Student: The target is a DUF424 domain-containing protein from unclassified Diapherotrites, possibly just one domain of it: MFYKIHSIQQQKVLAVCDKELSGKILDEEIGFKVKPEFYGTELISEEELKKKIKEVNSANFVGKKCVKIALNKKIVLKENIIKIKDVPHIQIYFIEVLEENK

The starting binder is a nanobody: DVQLVESGGGSVQAGGSLRLSCAASGKTFSIFIMGWFRQAPGKEREGVAAGSIILGDTYYADSVKGRFTVSLDNAENTVYLQMNSLKPEDTALYYCAASRSAGPIGLYRRLYDYWGQGTQVTVSS

The predicted pose of the binder on its target:
Amino acid sequence: MFYKIHSIQQQKVLAVCDKELSGKILDEEIGFKVKPEFYGTELISEEELKKKIKEVNSANFVGKKCVKIALNKKIVLKENIIKIKDVPHIQIYFIEVLEENK
Amino acid sequence: DVQLVESGGGSVQAGGSLRLSCAASGKTFSIFIMGWFRQAPGKEREGVAAGSIILGDTYYADSVKGRFTVSLDNAENTVYLQMNSLKPEDTALYYCAASRSAGPIGLYRRLYDYWGQGTQVTVSS
């Protein structure tokens, strides 16, 4: 999986994509591209991903592998999966997740 | 409780210009993505332009590239749409939209959580 952490307006955003999706246009009509500038080009393991999630305010996951990890680890307490041409995409706001995990 | 209020719509002759603005109010969290959608009579709502503060990037529908410019004022939680070289086919109800999530920029309607009521733009020949 590729990842990047963006720091903007005192917020940290974790972007994660399945490695094979990087640079692909998932839907040209709506302009959904898996941009390396947003999702990163640095690899992350599942264990490192679990640690990085605790350091951020929100996350954006695209791909079957990374979305499955988010679901299996109960990182998302309220599922909001959107499919883009059969590719799962999820946006996560971690404030509720952190409160639920205490 | 986020409310989006559009302004700047109106009637203009082809080749003219208009500037739309949309202010977000009633929020207690950051908005990272704002954009513009439009709906002509008998058509589905379509994306026009969007801006993100994450990469500072913008995205435009092919039909408006080079003519429309989206910009964001993060301090005022306001998005603008400068529309130049207007054509009769730009006639539509224009909606402001905002996302509380920090996703990639795009014109996918489901990325947007909040919507304004719309402002009418009419371009005559």

Where do they meet?

Tutor: Numbering runs sequentially along each chain, without an antibody scheme. The binder's CDR1 and CDR2 reach the target's strand residue I8, and CDR2 also covers E37 and F38 in a helix. CDR3 spans the target's strand residues V13 and Q91 and loop residues I30 and F32. All structures and binding effects here are model predictions, and experiments might disagree.

Student: What does D57F+Y59L do in CDR2?

Tutor: It is predicted to bind worse. Originally, D57 forms a salt bridge with the target's K35, and Y59 rests against its G31. Phenylalanine cannot pair with a charge, which may matter, but the variant has no reliable modelled placement and the two edits cannot be separated.

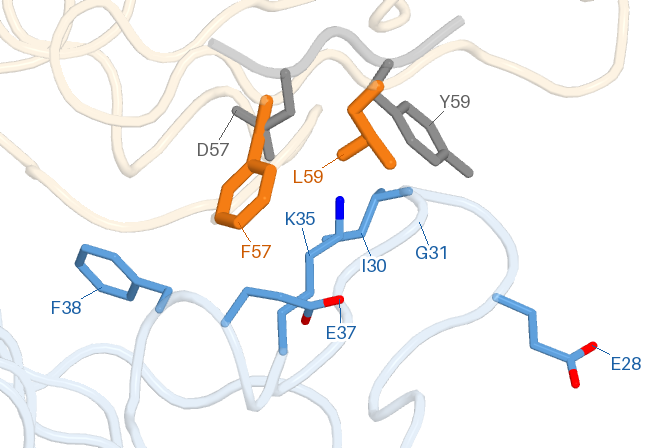
D57F+Y59L near the target's K35 and G31, with old side chains gray, new ones orange and target residues blue. Each close-up shows one of several predicted models, with close polar atoms joined by dashes; a bond that most other predictions lack is treated as absent in the text.

Student: And S101P+R110Y, in CDR3?

Tutor: That ranks worse than the starting design. S101 hydrogen-bonds to the target's Q91, while R110 lies against its I82. Proline removes the hydroxyl and constrains the backbone, and tyrosine removes a charge. Either could be responsible, as the new complex is too uncertain to interpret.

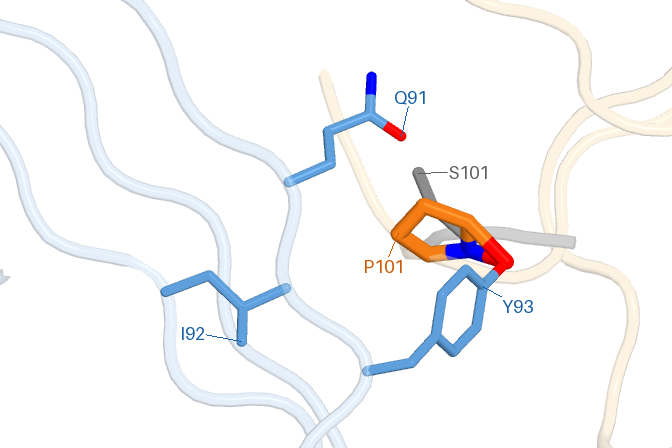
S101P beside the target's Q91, I92 and Y93.

Student: What about S101D+D113N?

Tutor: Predicted binding is improved, making this the best design so far. Where serine bonds to the target's Q91, D101 bonds to its N60 and H89, both able to donate hydrogen bonds to a carboxylate. The binder's A102 also gains a backbone bond to Q91. Position 113 has no lasting target contact either way, so D101 is the likelier cause, though that is an inference.

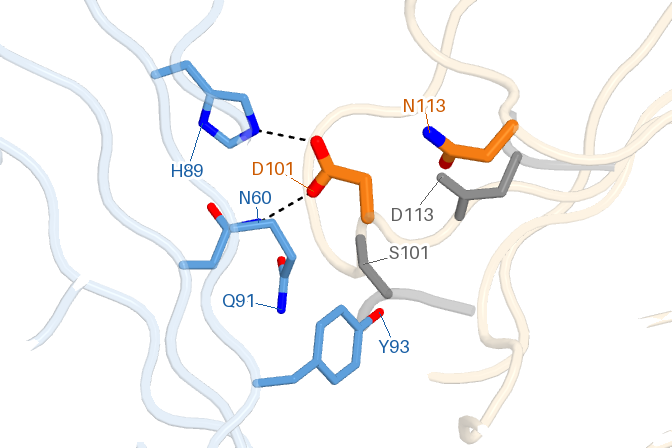
S101D+D113N, with the target's N60, H89, Q91 and Y93.

Student: Building on that, how does Y108F+R110W fare?

Tutor: It is expected to be a weaker binder. F108 keeps tyrosine's contact with the target's I30 and adds its F32. W110 lies against the target's F32, I82, I84 and H89, whereas arginine only grazes K83. However, the binder loses D101's bond to N60 and R100's backbone bond to Y93. The extra bulk may shift CDR3 away from its polar partners.

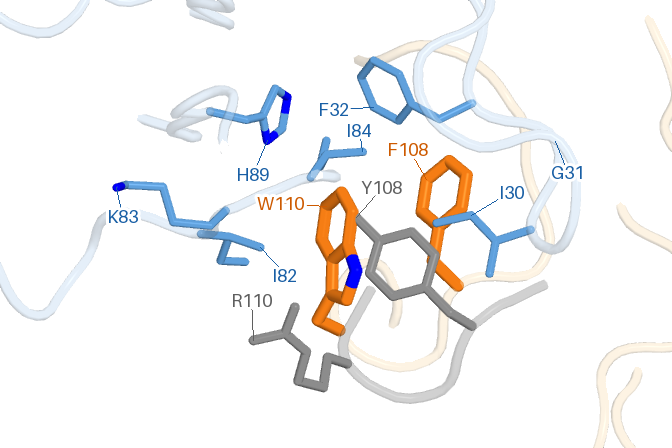
Y108F+R110W among the target's I30, F32, I82, I84 and H89.

Student: What happens with F29Y+A102Q?

Tutor: The pair is predicted to boost binding, and both edits carry forward. In CDR1, F29 sits against the target's Y93, while Y29 reaches L98 and makes a backbone bond to Q11. Q102 retains alanine's backbone bond to the target's Q91, adds hydrogen bonds to S58 and Q91, and nestles against V13 and Y93. The binder's S30 also gains a backbone bond to Y93. Neither edit can take the credit alone.

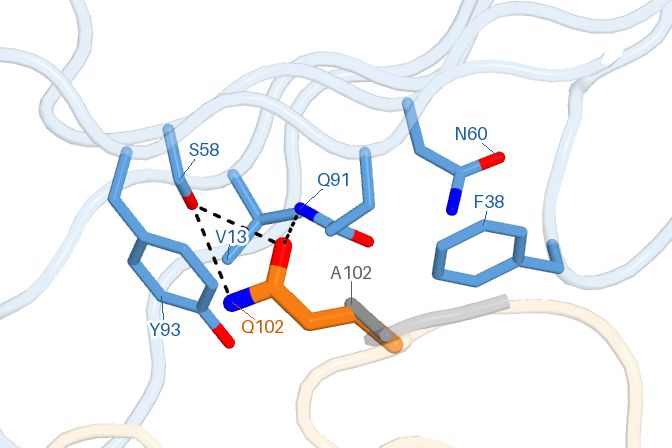
A102Q with the target's V13, S58, Q91 and Y93.

Student: Suppose D101S+Q102A restores both starting residues?

Tutor: Predicted binding is reduced. S101 returns to the target's Q91, giving up the bonds to N60 and H89. A102 touches the target's V13 and F38 but lacks the bonds to S58 and Q91. Polar contacts disappear at both positions, so this variant cannot say which loss matters.

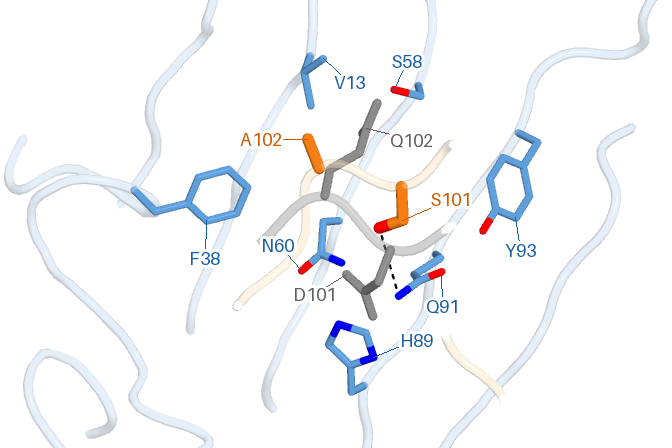
D101S+Q102A facing the target's S58, N60, H89 and Q91.

Student: And Q102V by itself?

Tutor: It ranks far worse than the best design so far, with no dependable placement on the target. Valine cannot make glutamine's side-chain bonds to the target's S58 and Q91. It also branches right beside the backbone, which might crowd this spot or disturb the backbone bond to Q91.

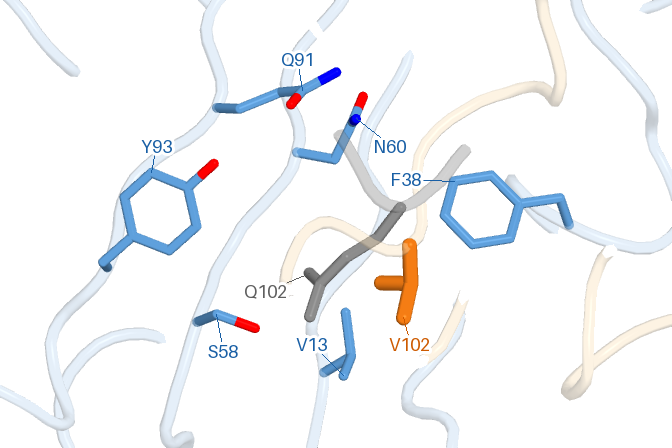
Q102V near the target's V13, S58, Q91 and Y93.

Student: How about D101G?

Tutor: That is predicted to bind far worse, and the position of the binder becomes uncertain. Glycine removes the carboxylate that bonds to the target's N60 and H89, and it may loosen the loop too. This single edit supports the idea that aspartate anchors CDR3.

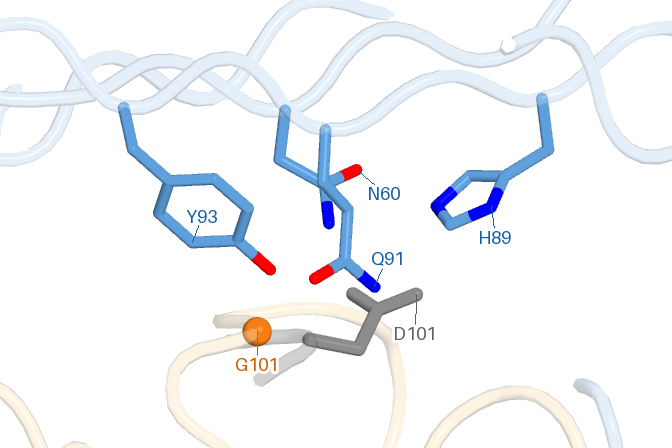
D101G beside the target's N60 and H89.

Student: Back in CDR2, what does Y59A do?

Tutor: It ranks better and becomes the best design so far. Y59 leans on the target's I30 and G31, while alanine makes no persistent contact. Elsewhere, the binder's Y29 gains the target's I95 and E96, and Q102 gains F38. Removing the ring may let the nanobody settle more favorably. It also hints that D57F is the costlier half of D57F+Y59L, although leucine is not alanine.

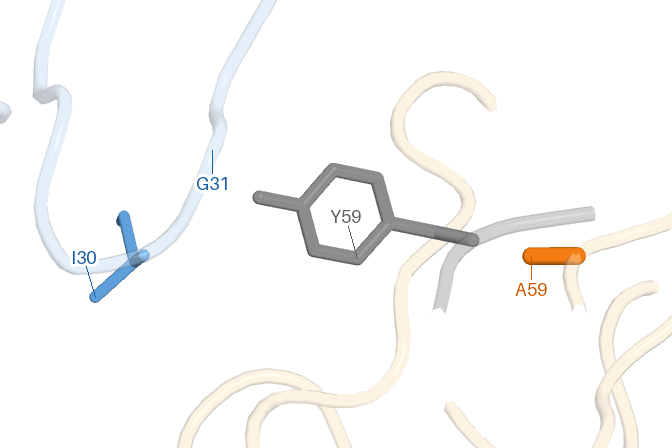
Y59A next to the target's I30 and G31.

Student: And L111A, in CDR3?

Tutor: It is expected to be a much weaker binder. L111 only brushes the target's I30, and alanine has no stable contact, so the direct loss is small. But the binder's D101 leaves N60 and H89 for Q91. Leucine plausibly supports the loop shape that holds the aspartate in place.

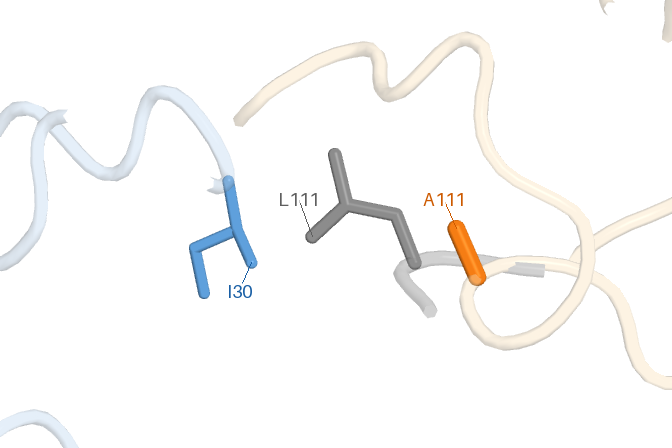
L111A near the target's I30.

Student: What comes of S30R+Q102A?

Tutor: Predicted binding is essentially unchanged, so neither edit is kept. R30 preserves serine's backbone bond and contact with the target's Y93, and adds a salt bridge to E96. A102 loses glutamine's side-chain bonds but keeps the backbone bond to Q91 and the contact with F38. A gain might offset a loss, or both edits might matter little.

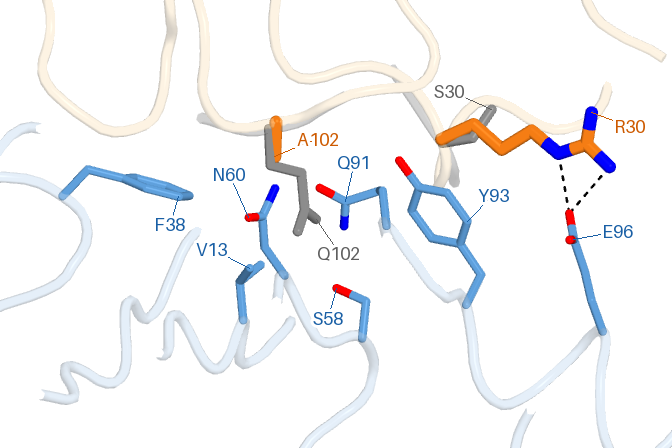
S30R+Q102A with the target's S58, Q91, Y93 and E96.

Student: What if the pairing is S30R+Y112F?

Tutor: This is predicted to diminish binding sharply. R30 again pairs with the target's E96, but now loses its hold on Y93, and the binder's D101 loses N60 and H89. Position 112, in CDR3, has no regular target contact with either ring. Since S30R is tolerated in the previous variant, the missing tyrosine hydroxyl may help organize the loop, but Y112F is not isolated.

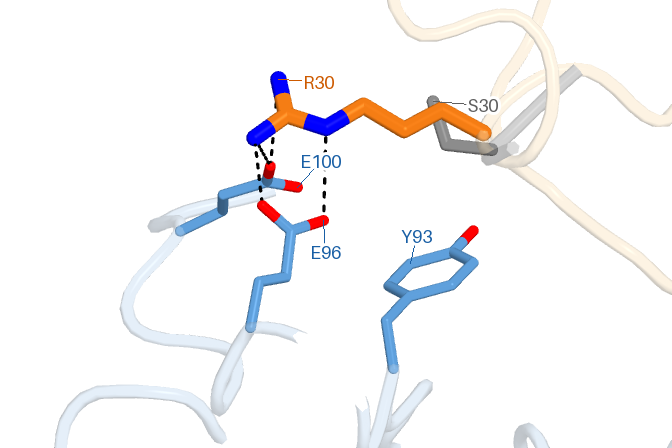
S30R near the target's Y93, E96 and E100.

Student: How does F32K+Y108R compare?

Tutor: It ranks far worse. The binder's F32, in CDR1, contacts the target's V13, and Y108 contacts its I30. Both edits put a flexible, charged side chain where a ring meets a hydrophobic residue. That is a plausible mismatch, but there is no trustworthy complex from which to assign blame.

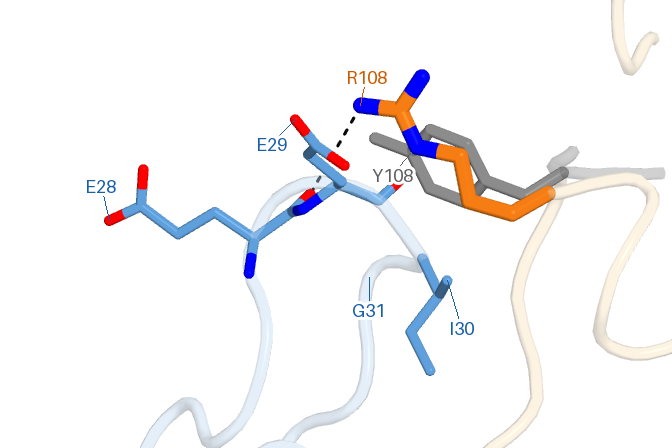
Y108R beside the target's E28, E29, I30 and G31.

Student: And G103P+Y108S?

Tutor: Predicted binding is greatly reduced. G103 skims the target's F38, Y39 and N60, whereas proline presses on its F32. S108 retains little of tyrosine's contact with I30, and the binder's D101 loses H89. Proline may distort the loop, serine may be too small, or both.

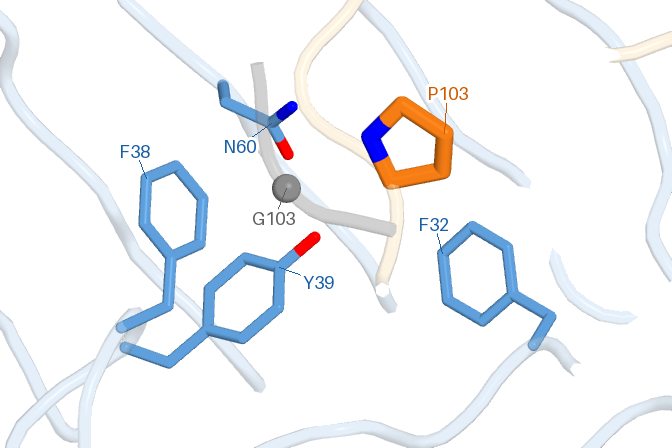
G103P among the target's F32, F38, Y39 and N60.

Student: What does Y108H do?

Tutor: It is predicted to bind better, and it becomes the best design so far. Histidine keeps the contact with the target's I30 and adds E29, while the binder's R110 also settles against I30. A smaller, polar ring seems suited to a loop where hydrophobic and acidic residues sit side by side.

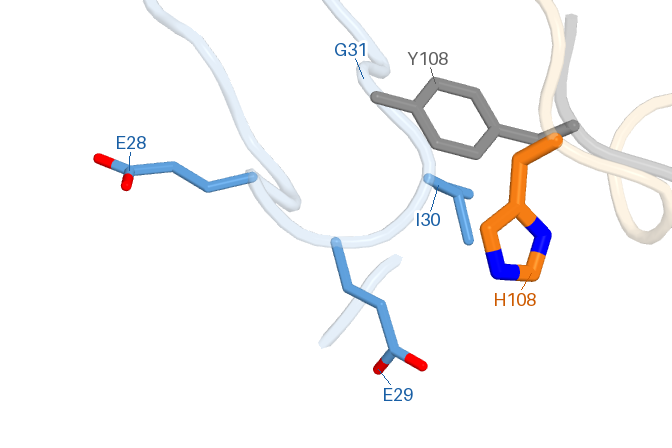
Y108H against the target's E29 and I30.

Student: And Q102A alone on that design?

Tutor: It ranks about the same, so glutamine stays. Alanine gives up the side-chain bonds to the target's S58 and Q91 and the contacts with V13 and Y93, yet keeps F38 and the backbone bond to Q91. Those extra contacts apparently add little here. In hindsight, this points toward F29Y in the F29Y+A102Q gain and D101S in the D101S+Q102A loss, though the surrounding sequences differ. Valine's problem is probably its branched shape.

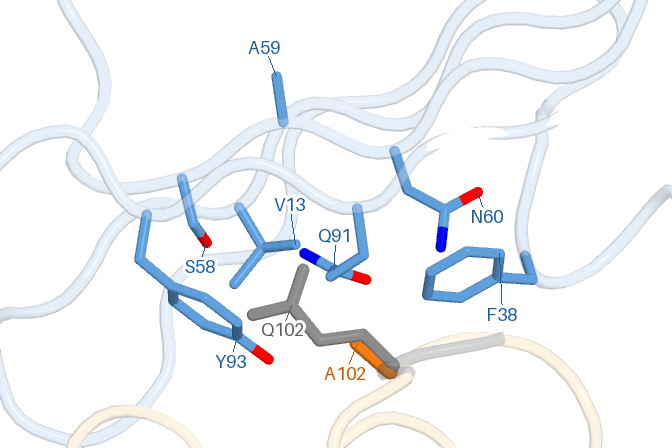
Q102A with the target's V13, F38, S58, Q91 and Y93.

Student: Which design is the overall best?

Tutor: The one carrying F29Y+Y59A+S101D+A102Q+Y108H+D113N. It ranks far better than the start, with a confidently predicted interface: DVQLVESGGGSVQAGGSLRLSCAASGKTYSIFIMGWFRQAPGKEREGVAAGSIILGDTAYADSVKGRFTVSLDNAENTVYLQMNSLKPEDTALYYCAASRDQGPIGLHRRLYNYWGQGTQVTVSS

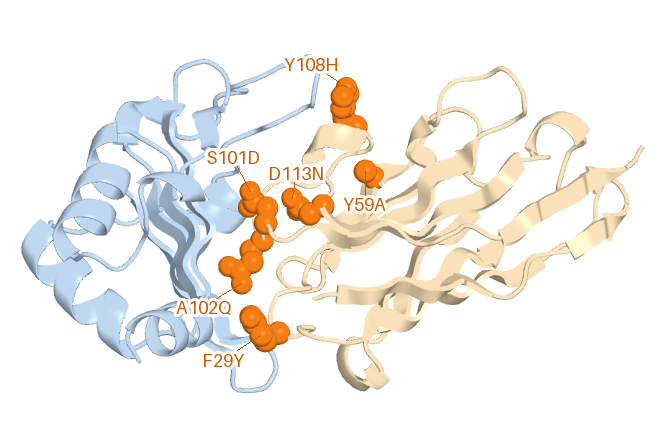
The whole final complex, with the target pale blue, the binder pale orange and side chains that differ from the start as orange spheres.

Student: So what does this target want from a binder?

Tutor: The predictions favor an aspartate at binder position 101, bonded to the target's N60 and H89. Next to it, position 102 takes glutamine or alanine, with its backbone bonded to Q91. The binder's Y29, S30, F32 and R100 gather around the target's Y93, with Y29 and R100 also engaging E96. In CDR2, hydrophobic I54 and L55 cover the target's F38, and D57 pairs with K35, although none of these is tested alone.

Facing the target's loop around I30, the predictions prefer alanine at 59 and histidine at 108 to tyrosines, and favor keeping L111. They argue against glycine at 101 and valine at 102. Less certainly, because the evidence comes from paired edits, they discourage proline at 101 or 103, tryptophan at 110, phenylalanine at 57 or 112, and positive charges at 32 and 108. Above all, they favor preserving the CDR3 shape that positions D101 over simply adding contacts.